Reshaping a helical minibinder for the ribonuclease VapC

This site on the bacterial ribonuclease VapC mixes oily side chains with charged ones. Phenylalanines and leucines lie close to lysines and glutamates, so a binder faces the problem of covering nonpolar surface while leaving nearby charges with either water or a suitable partner.

The target sequence is: MSEILVDTCVWIDFFAGRPLPRLEEALQEGRVRLSPVVAAELLSGARTGAEQKKLRAFLLELETPEFGIGHWFEVGALRQKLMKRGLQVSTPDAHVAQAALDGGGSLYSFDKIFQKMAAWIPLKIIV

The starting 94-residue minibinder is: MDIFSVFMRLFRLFLRRASRNREHKEDLRELYREMEEILEEEAESDDDFEENIRRLRERFKSIIDRFSYLGDYVDLIQFLFEILIKSLEYEERQ

Computed backbone of the complex, before any changes:
Amino acid sequence: MSEILVDTCVWIDFFAGRPLPRLEEALQEGRVRLSPVVAAELLSGARTGAEQKKLRAFLLELETPEFGIGHWFEVGALRQKLMKRGLQVSTPDAHVAQAALDGGGSLYSFDKIFQKMAAWIPLKIIV
Amino acid sequence: MDIFSVFMRLFRLFLRRASRNREHKEDLRELYREMEEILEEEAESDDDFEENIRRLRERFKSIIDRFSYLGDYVDLIQFLFEILIKSLEYEERQ
């Protein structure tokens, strides 16, 4: 059972009511992982304090891997590697990709940048 | 309806995680049972969509008010309920 890191755009669609069977199954199997960066992006989208409070309660039930300074060294190295291949990726996107790699390589995202990254790193993109 | 099944599976998942604390375990079981009854009845309803949604909101609010002493766990349940409503609205628009 491989872990799946779930990107912000997928969560937004899920909260909006779009049926996402792959996410639903991963939640039930305990395979979903939440990045602190994704959590921050989701919380920044809450329109009221009440909305933020409820969203926070949901996010706290998800498993969040720990990220020490070593992870961020790897994120920097990944950005450098991809830049040498002509890909300009943001630090948040590189973090999401690296976090997914650390957890077995599966990432759920609609963002095409990750498909471009997958040409150079063993990232499995779920859409 | 698969949407009601999805909601019940998510609720059961988060109930199991919360009950690891042992605090409020019996209250959470009662809450789950009442939610299950409501969802099963609404899944069998032959009323139109707007009436089903209105009634679901009313019954859910009644449950939430009765269990409001559960604090932050009520916030979690409200969030899951909001996802359920959004899912039902999404399917109606399809």

Structures and outcomes alike are computed rather than measured, with each effect judged by comparing predicted interfaces.

The binder touches the target through two helices. On its helix 1, V6, R9 and L10 meet target E24, Q28 and L27 respectively, while binder F14 and R17 lie by target E61. Helix 4 runs from target K53 and K54, across F58 and F15, to the loop holding G17, R18 and P19. Both chains have a phenylalanine at position 14, so that number needs particular care. Every swap is in the binder, and each trial is compared with the current lead, which is initially the starting design.

Trial 1 combines F79Y and L80V on helix 4 and underperforms in silico. Y79 keeps the phenylalanine's contacts with target F15, K54, L55 and F58, and V80 still touches F58. The unchanged partners leave the loss unexplained, though a shorter side chain at 80 may cover that ring less fully. Neither swap is kept.

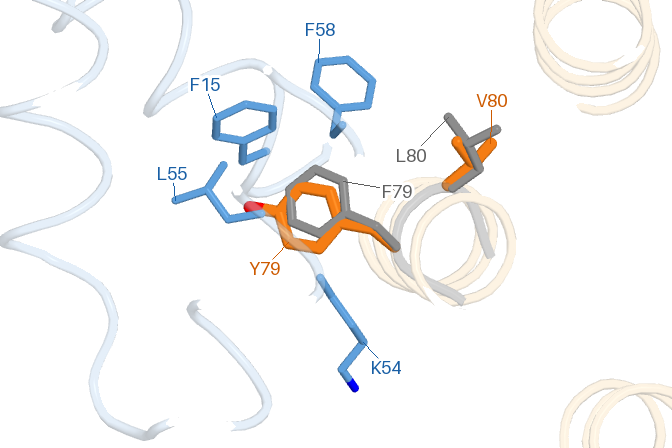
F79Y and L80V beside target F15, K54, L55 and F58, with old side chains gray, new ones orange and target residues blue. Only one of the repeated predictions is pictured each time, with dashes for its possible hydrogen bonds; the description keeps to bonds found in a majority of the models.

Trial 2, D75Y with K86N, is predicted to strengthen binding. Binder position 75 gives up a salt bridge to target K53, and the tyrosine lies against both K53 and K54, whose long carbon stems can suit an aromatic ring. N86 keeps the contact with target A16 and adds a hydrogen bond to the backbone of F15. Either change could be responsible, and both enter the current lead.

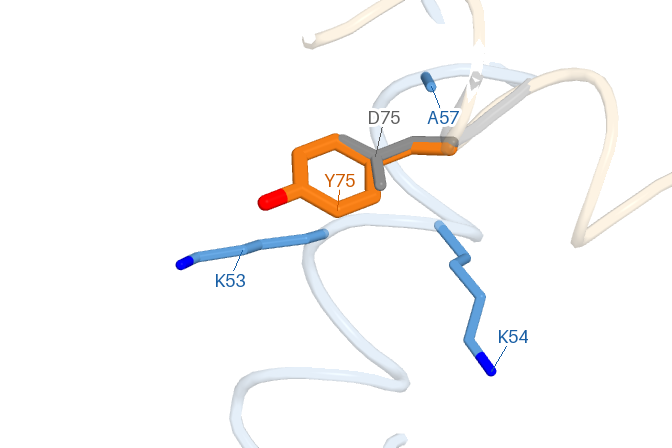
D75Y with target K53, K54 and A57.

In trial 3, R17L, E82R, I83A and S87Y are computed to be strongly unfavorable. The variant cannot be placed reliably, so only the old contacts offer clues. Leucine cannot reproduce the side-chain hydrogen bond from binder R17 to the backbone of target E61. E82R puts a positive charge where glutamate paired with target K54, and I83A removes much of a side chain that rested on target F15.

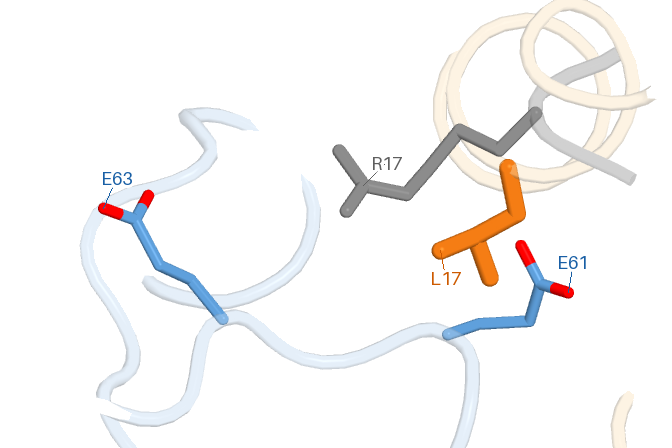
R17L near target E61 and E63.

With R9T and Y75E in trial 4, the modelled interaction gets weaker. T9 still touches target Q28, and E75 still lies against K53 and K54. A glutamate looks attractive beside two lysines, yet no salt bridge appears. Losing the ring's broad surface may matter, but the shortened side chain at 9 could also be the cause.

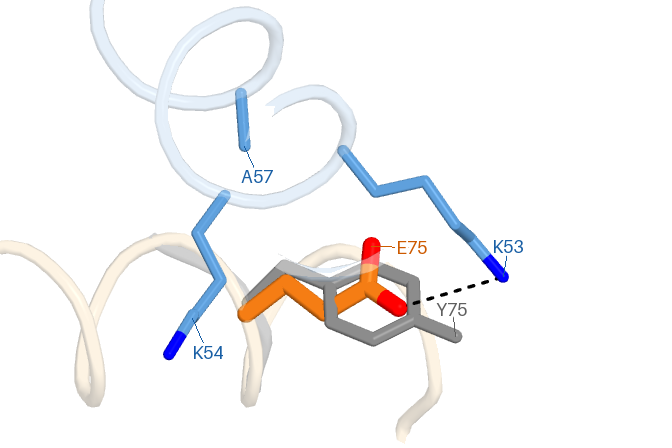
Y75E beside target K53, K54 and A57.

Trial 5 pairs L10E with E82F and is predicted to weaken binding sharply, leaving no dependable bound arrangement. Binder L10 sat against target L27, so glutamate brings a charge to a nonpolar contact, close to the like charge of target E24. Phenylalanine at 82 makes the opposite exchange, removing the charge that paired with target K54. Both are plausible mismatches.

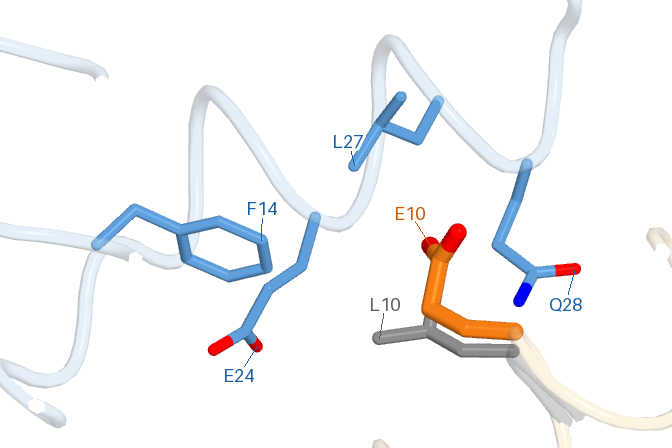
L10E, laid onto the earlier design's pose, with target F14, E24, L27 and Q28.

F79T and S87E, in trial 6, underperform by a wide margin in silico. The position of the binder is again uncertain. Its F79 spanned target F15, K54, L55 and F58, a surface that a small, polar threonine probably cannot fill. S87E also adds a negative charge beside target G17, not far from E24.

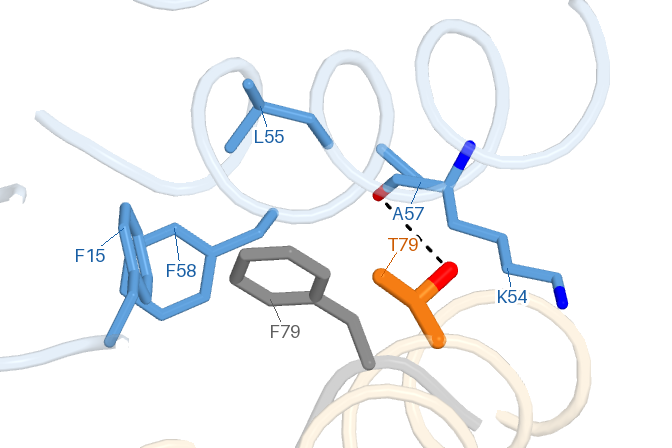
F79T among target F15, K54, L55, A57 and F58.

Trial 7 brings R16E, Y75L, I83T and S87R, and predicted binding is essentially unchanged. R87 reaches beyond target G17 to P19 and forms a salt bridge with E24, while T83 only grazes target F14 and F15. L75 keeps the tyrosine's lysine contacts, and binder position 16 has no lasting contact in either form. A gain at 87 may offset a loss at 83. The current lead stands.

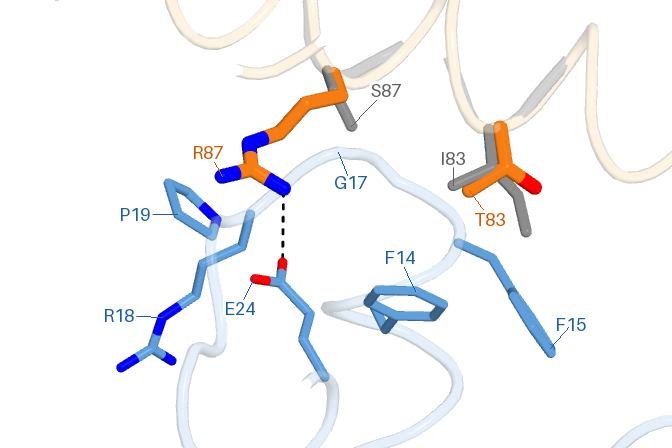
S87R and I83T with target F14, F15, G17, P19 and E24.

Trial 8, with F14W, Q78L, E82M and S87P, is predicted to bind much more weakly. No trustworthy complex emerges. Tryptophan may be too bulky where binder F14 met target F58, E61 and L62. The swaps at 78 and 82 remove polar groups beside target K54, including its salt-bridge partner, and proline at 87 could distort helix 4.

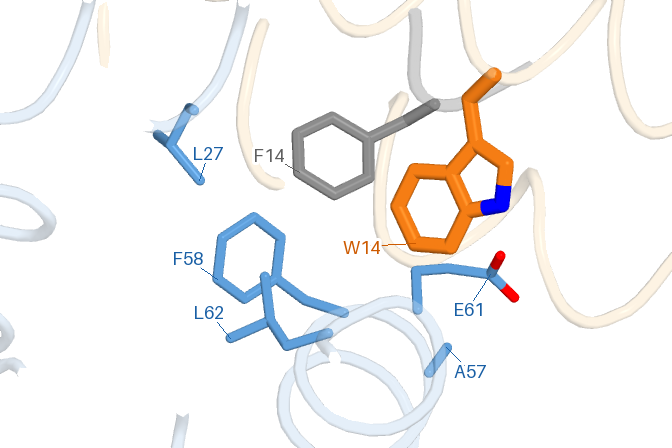
F14W, laid onto the earlier design's pose, among target L27, F58, E61 and L62.

In trial 9, R9Y and L10P are computed to be unfavorable. Y9 retains the arginine's contact with target Q28, but P10 only brushes target F14 and L27, where leucine sat firmly on L27. Proline is short and lacks the backbone hydrogen that a helix uses, so it may loosen both the contact and helix 1 itself.

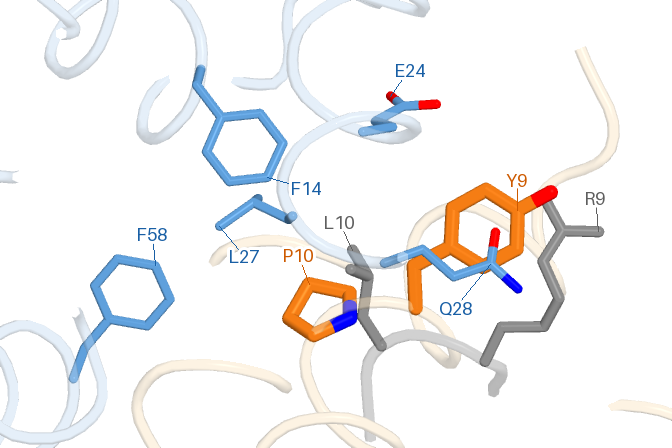
L10P and R9Y near target F14, E24, L27 and Q28.

Trial 10 makes L10I, R22S, G71T and S87R, and the modelled interaction gets stronger. I10 keeps target L27 and also touches E24. R87 extends the serine's contact with G17 to P19 and again pairs with E24. Binder positions 22 and 71 have no persistent target contact before or after.

Elsewhere, binder F14 gains target L27, A18 gains E61 and I83 gains F58, suggesting that both helices settle more closely. No single swap can take the credit, and all four join the current lead.

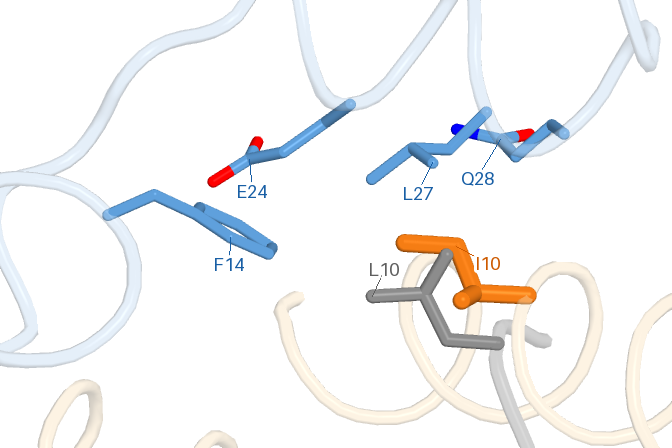
L10I with target F14, E24, L27 and Q28.

L13I, A18H, I83Y and R87T make up trial 11, which is predicted to weaken binding. I13 firms up a faint contact with target Q28, and H18 still hydrogen bonds to E61. However, Y83 keeps target F14 while losing F15 and F58, and T87 gives up P19 and the E24 salt bridge. Binder I10 and F14 also lose target L27, so the tyrosine may be pushing the surfaces apart.

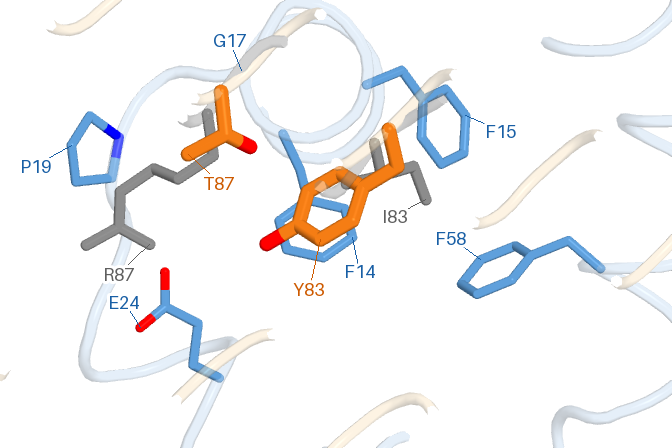
I83Y and R87T beside target F14, F15, P19, E24 and F58.

For trial 12, A18P, F79K, E82R and N86D are computed to be highly unfavorable. With no reliable placement, the explanation is again chemical inference. K79 puts a charge into the nonpolar patch of target F15, L55 and F58, and both it and R82 could repel K54. Proline may disturb helix 1 beside target E61, while aspartate lacks the amide with which N86 could donate a hydrogen bond to target F15.

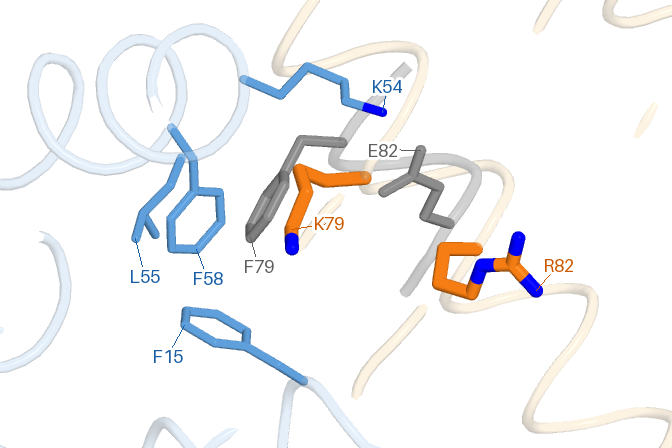
F79K and E82R, laid onto the earlier design's pose, with target F15, K54, L55 and F58.

Trial 13 introduces I10N, A18Y, L76F and Y90Q, and the modelled interaction gets far weaker. F76 adds target E61 to the leucine's A57 and F58, but contacts thin out elsewhere. N10 leaves target E24 and L27, Y18 loses the backbone hydrogen bond with E61, and Q90 keeps only G17 of the loop that tyrosine covered. Binder F14 also comes away from target L27, F58 and L62, suggesting that helix 1 has shifted.

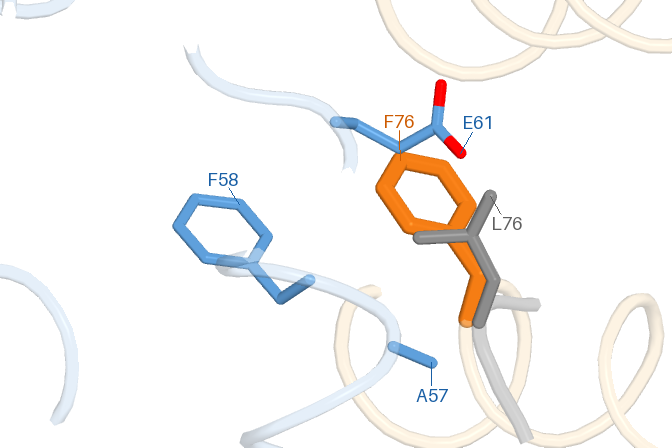
L76F against target A57, F58 and E61.

F7W, F14I, R17F and D72S underperform in silico in trial 14. I14 retains only target E61, losing L27, F58 and L62, and F17 cannot make the arginine's hydrogen bond to the E61 backbone. Binder I83 also loses target F58. W7 still rests on target F14, and position 72 stays marginal to A57. Binder I10 and L13 pick up Q28, apparently too little to compensate.

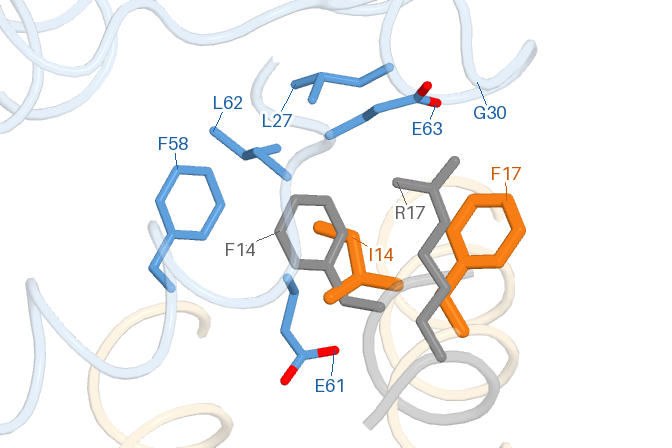
F14I and R17F near target L27, F58, E61 and L62.

Trial 15, R9E with L80A, is predicted to bind far more weakly. E9 still touches target Q28, but A80 no longer reaches F58. Binder R87 gains a hydrogen bond to the target G17 backbone, while I10 loses E24, binder F14 loses L27 and A18 loses its hydrogen bond with E61. A gap over F58 would fit the earlier result with L80V, though the charge reversal at 9 may contribute.

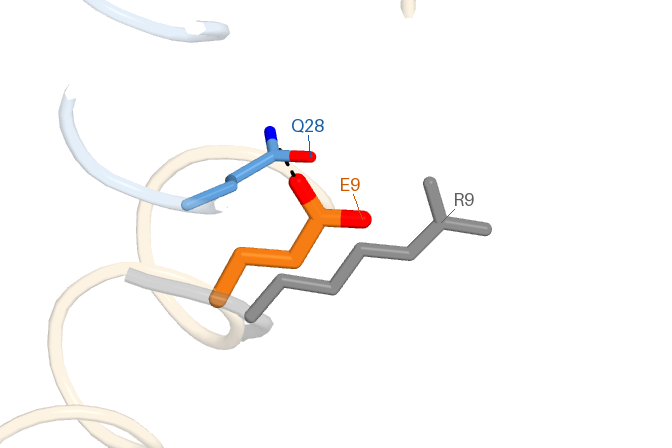
R9E beside target Q28.

In trial 16, F79Y and E91D are computed to be about neutral. Y79 preserves the contacts with target F15, K54, L55 and F58, and position 91 skims P19 either way, although binder I10 loses E24. The extra hydroxyl seems tolerable, which casts suspicion on L80V in trial 1. Neither swap is carried forward.

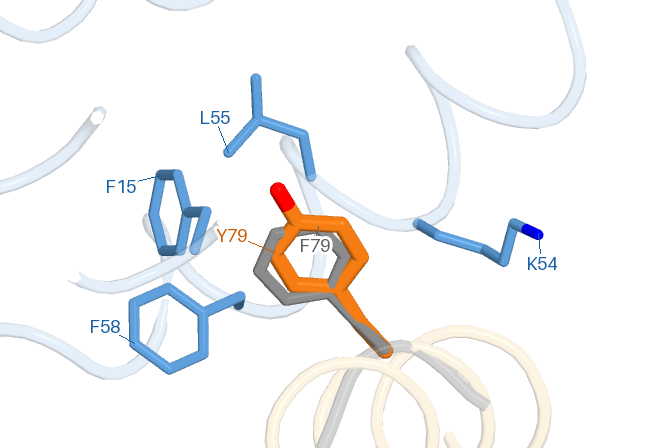
F79Y among target F15, K54, L55 and F58.

The modelled interaction also holds roughly steady in trial 17, with V6I, F14L, I38L and Y75L. I6 keeps target E24, L75 keeps K53 and K54, and position 38 stays off the interface. L14 gives up target L27 and L62 but retains E61 and, unlike isoleucine, F58. Binder I10, E82 and I83 also shed some packing, so the contacts do not fully explain the tie. The current lead is retained.

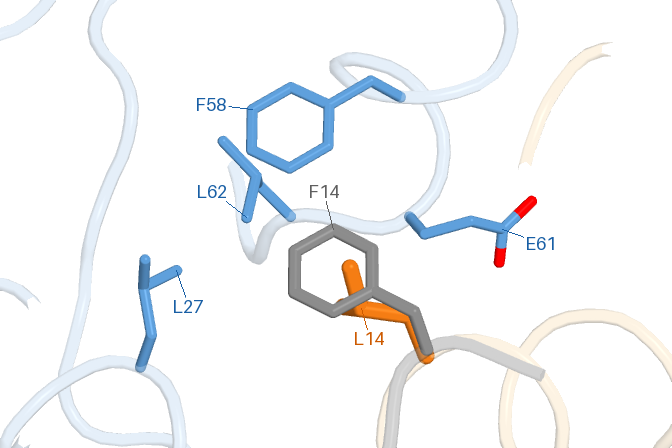
F14L with target L27, F58, E61 and L62.

Trial 18 combines F14Y and F79Y and is predicted to weaken binding. Y79 keeps its usual partners, whereas Y14 makes a backbone hydrogen bond with target E61 but leaves L27, F58 and L62. Helix 1 appears to shift: binder I3, V6 and R9 gain contacts, while I10 loses E24 and L27 and R17 loses its hydrogen bond. Since F79Y was tolerated in trial 16, the hydroxyl at 14 is the likelier cause.

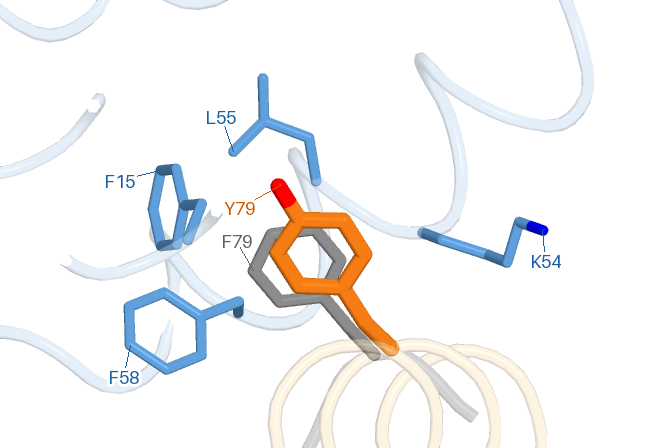
F79Y beside target F15, K54, L55 and F58.

The best design overall comes from trial 10. It carries L10I, R22S, G71T, D75Y, K86N and S87R, has a confidently modelled interface, and is predicted to bind more tightly than the starting design.

Its sequence is: MDIFSVFMRIFRLFLRRASRNSEHKEDLRELYREMEEILEEEAESDDDFEENIRRLRERFKSIIDRFSYLTDYVYLIQFLFEILINRLEYEERQ

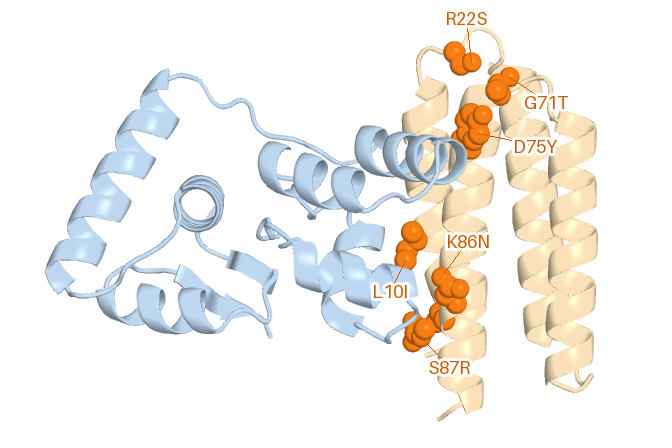
The whole final complex, with the target pale blue, the binder pale orange and side chains that differ from the start as orange spheres.

The predictions favor a nonpolar center covering target F15, L27 and F58. In the binder, that means an aromatic ring at 79, leucine at 80, isoleucine at 10, and phenylalanine or possibly leucine at 14. Isoleucine at 83 completes the patch, although threonine appears in a neutral variant.

Around that center, the predictions favor binder E82 paired with target K54, R87 paired with E24, and R17 and N86 hydrogen bonding to the target backbone. They also favor tyrosine or leucine at 75 along the lysine stems, a small residue at 18, and Y90 over the target loop.

The swaps to avoid appear to be those that put charge at 10 or 79, shrink 80, enlarge 14, remove the acid at 82, or place proline in a contacting helix. Because every trial changes several residues together, these preferences are inferences from the pattern of predictions.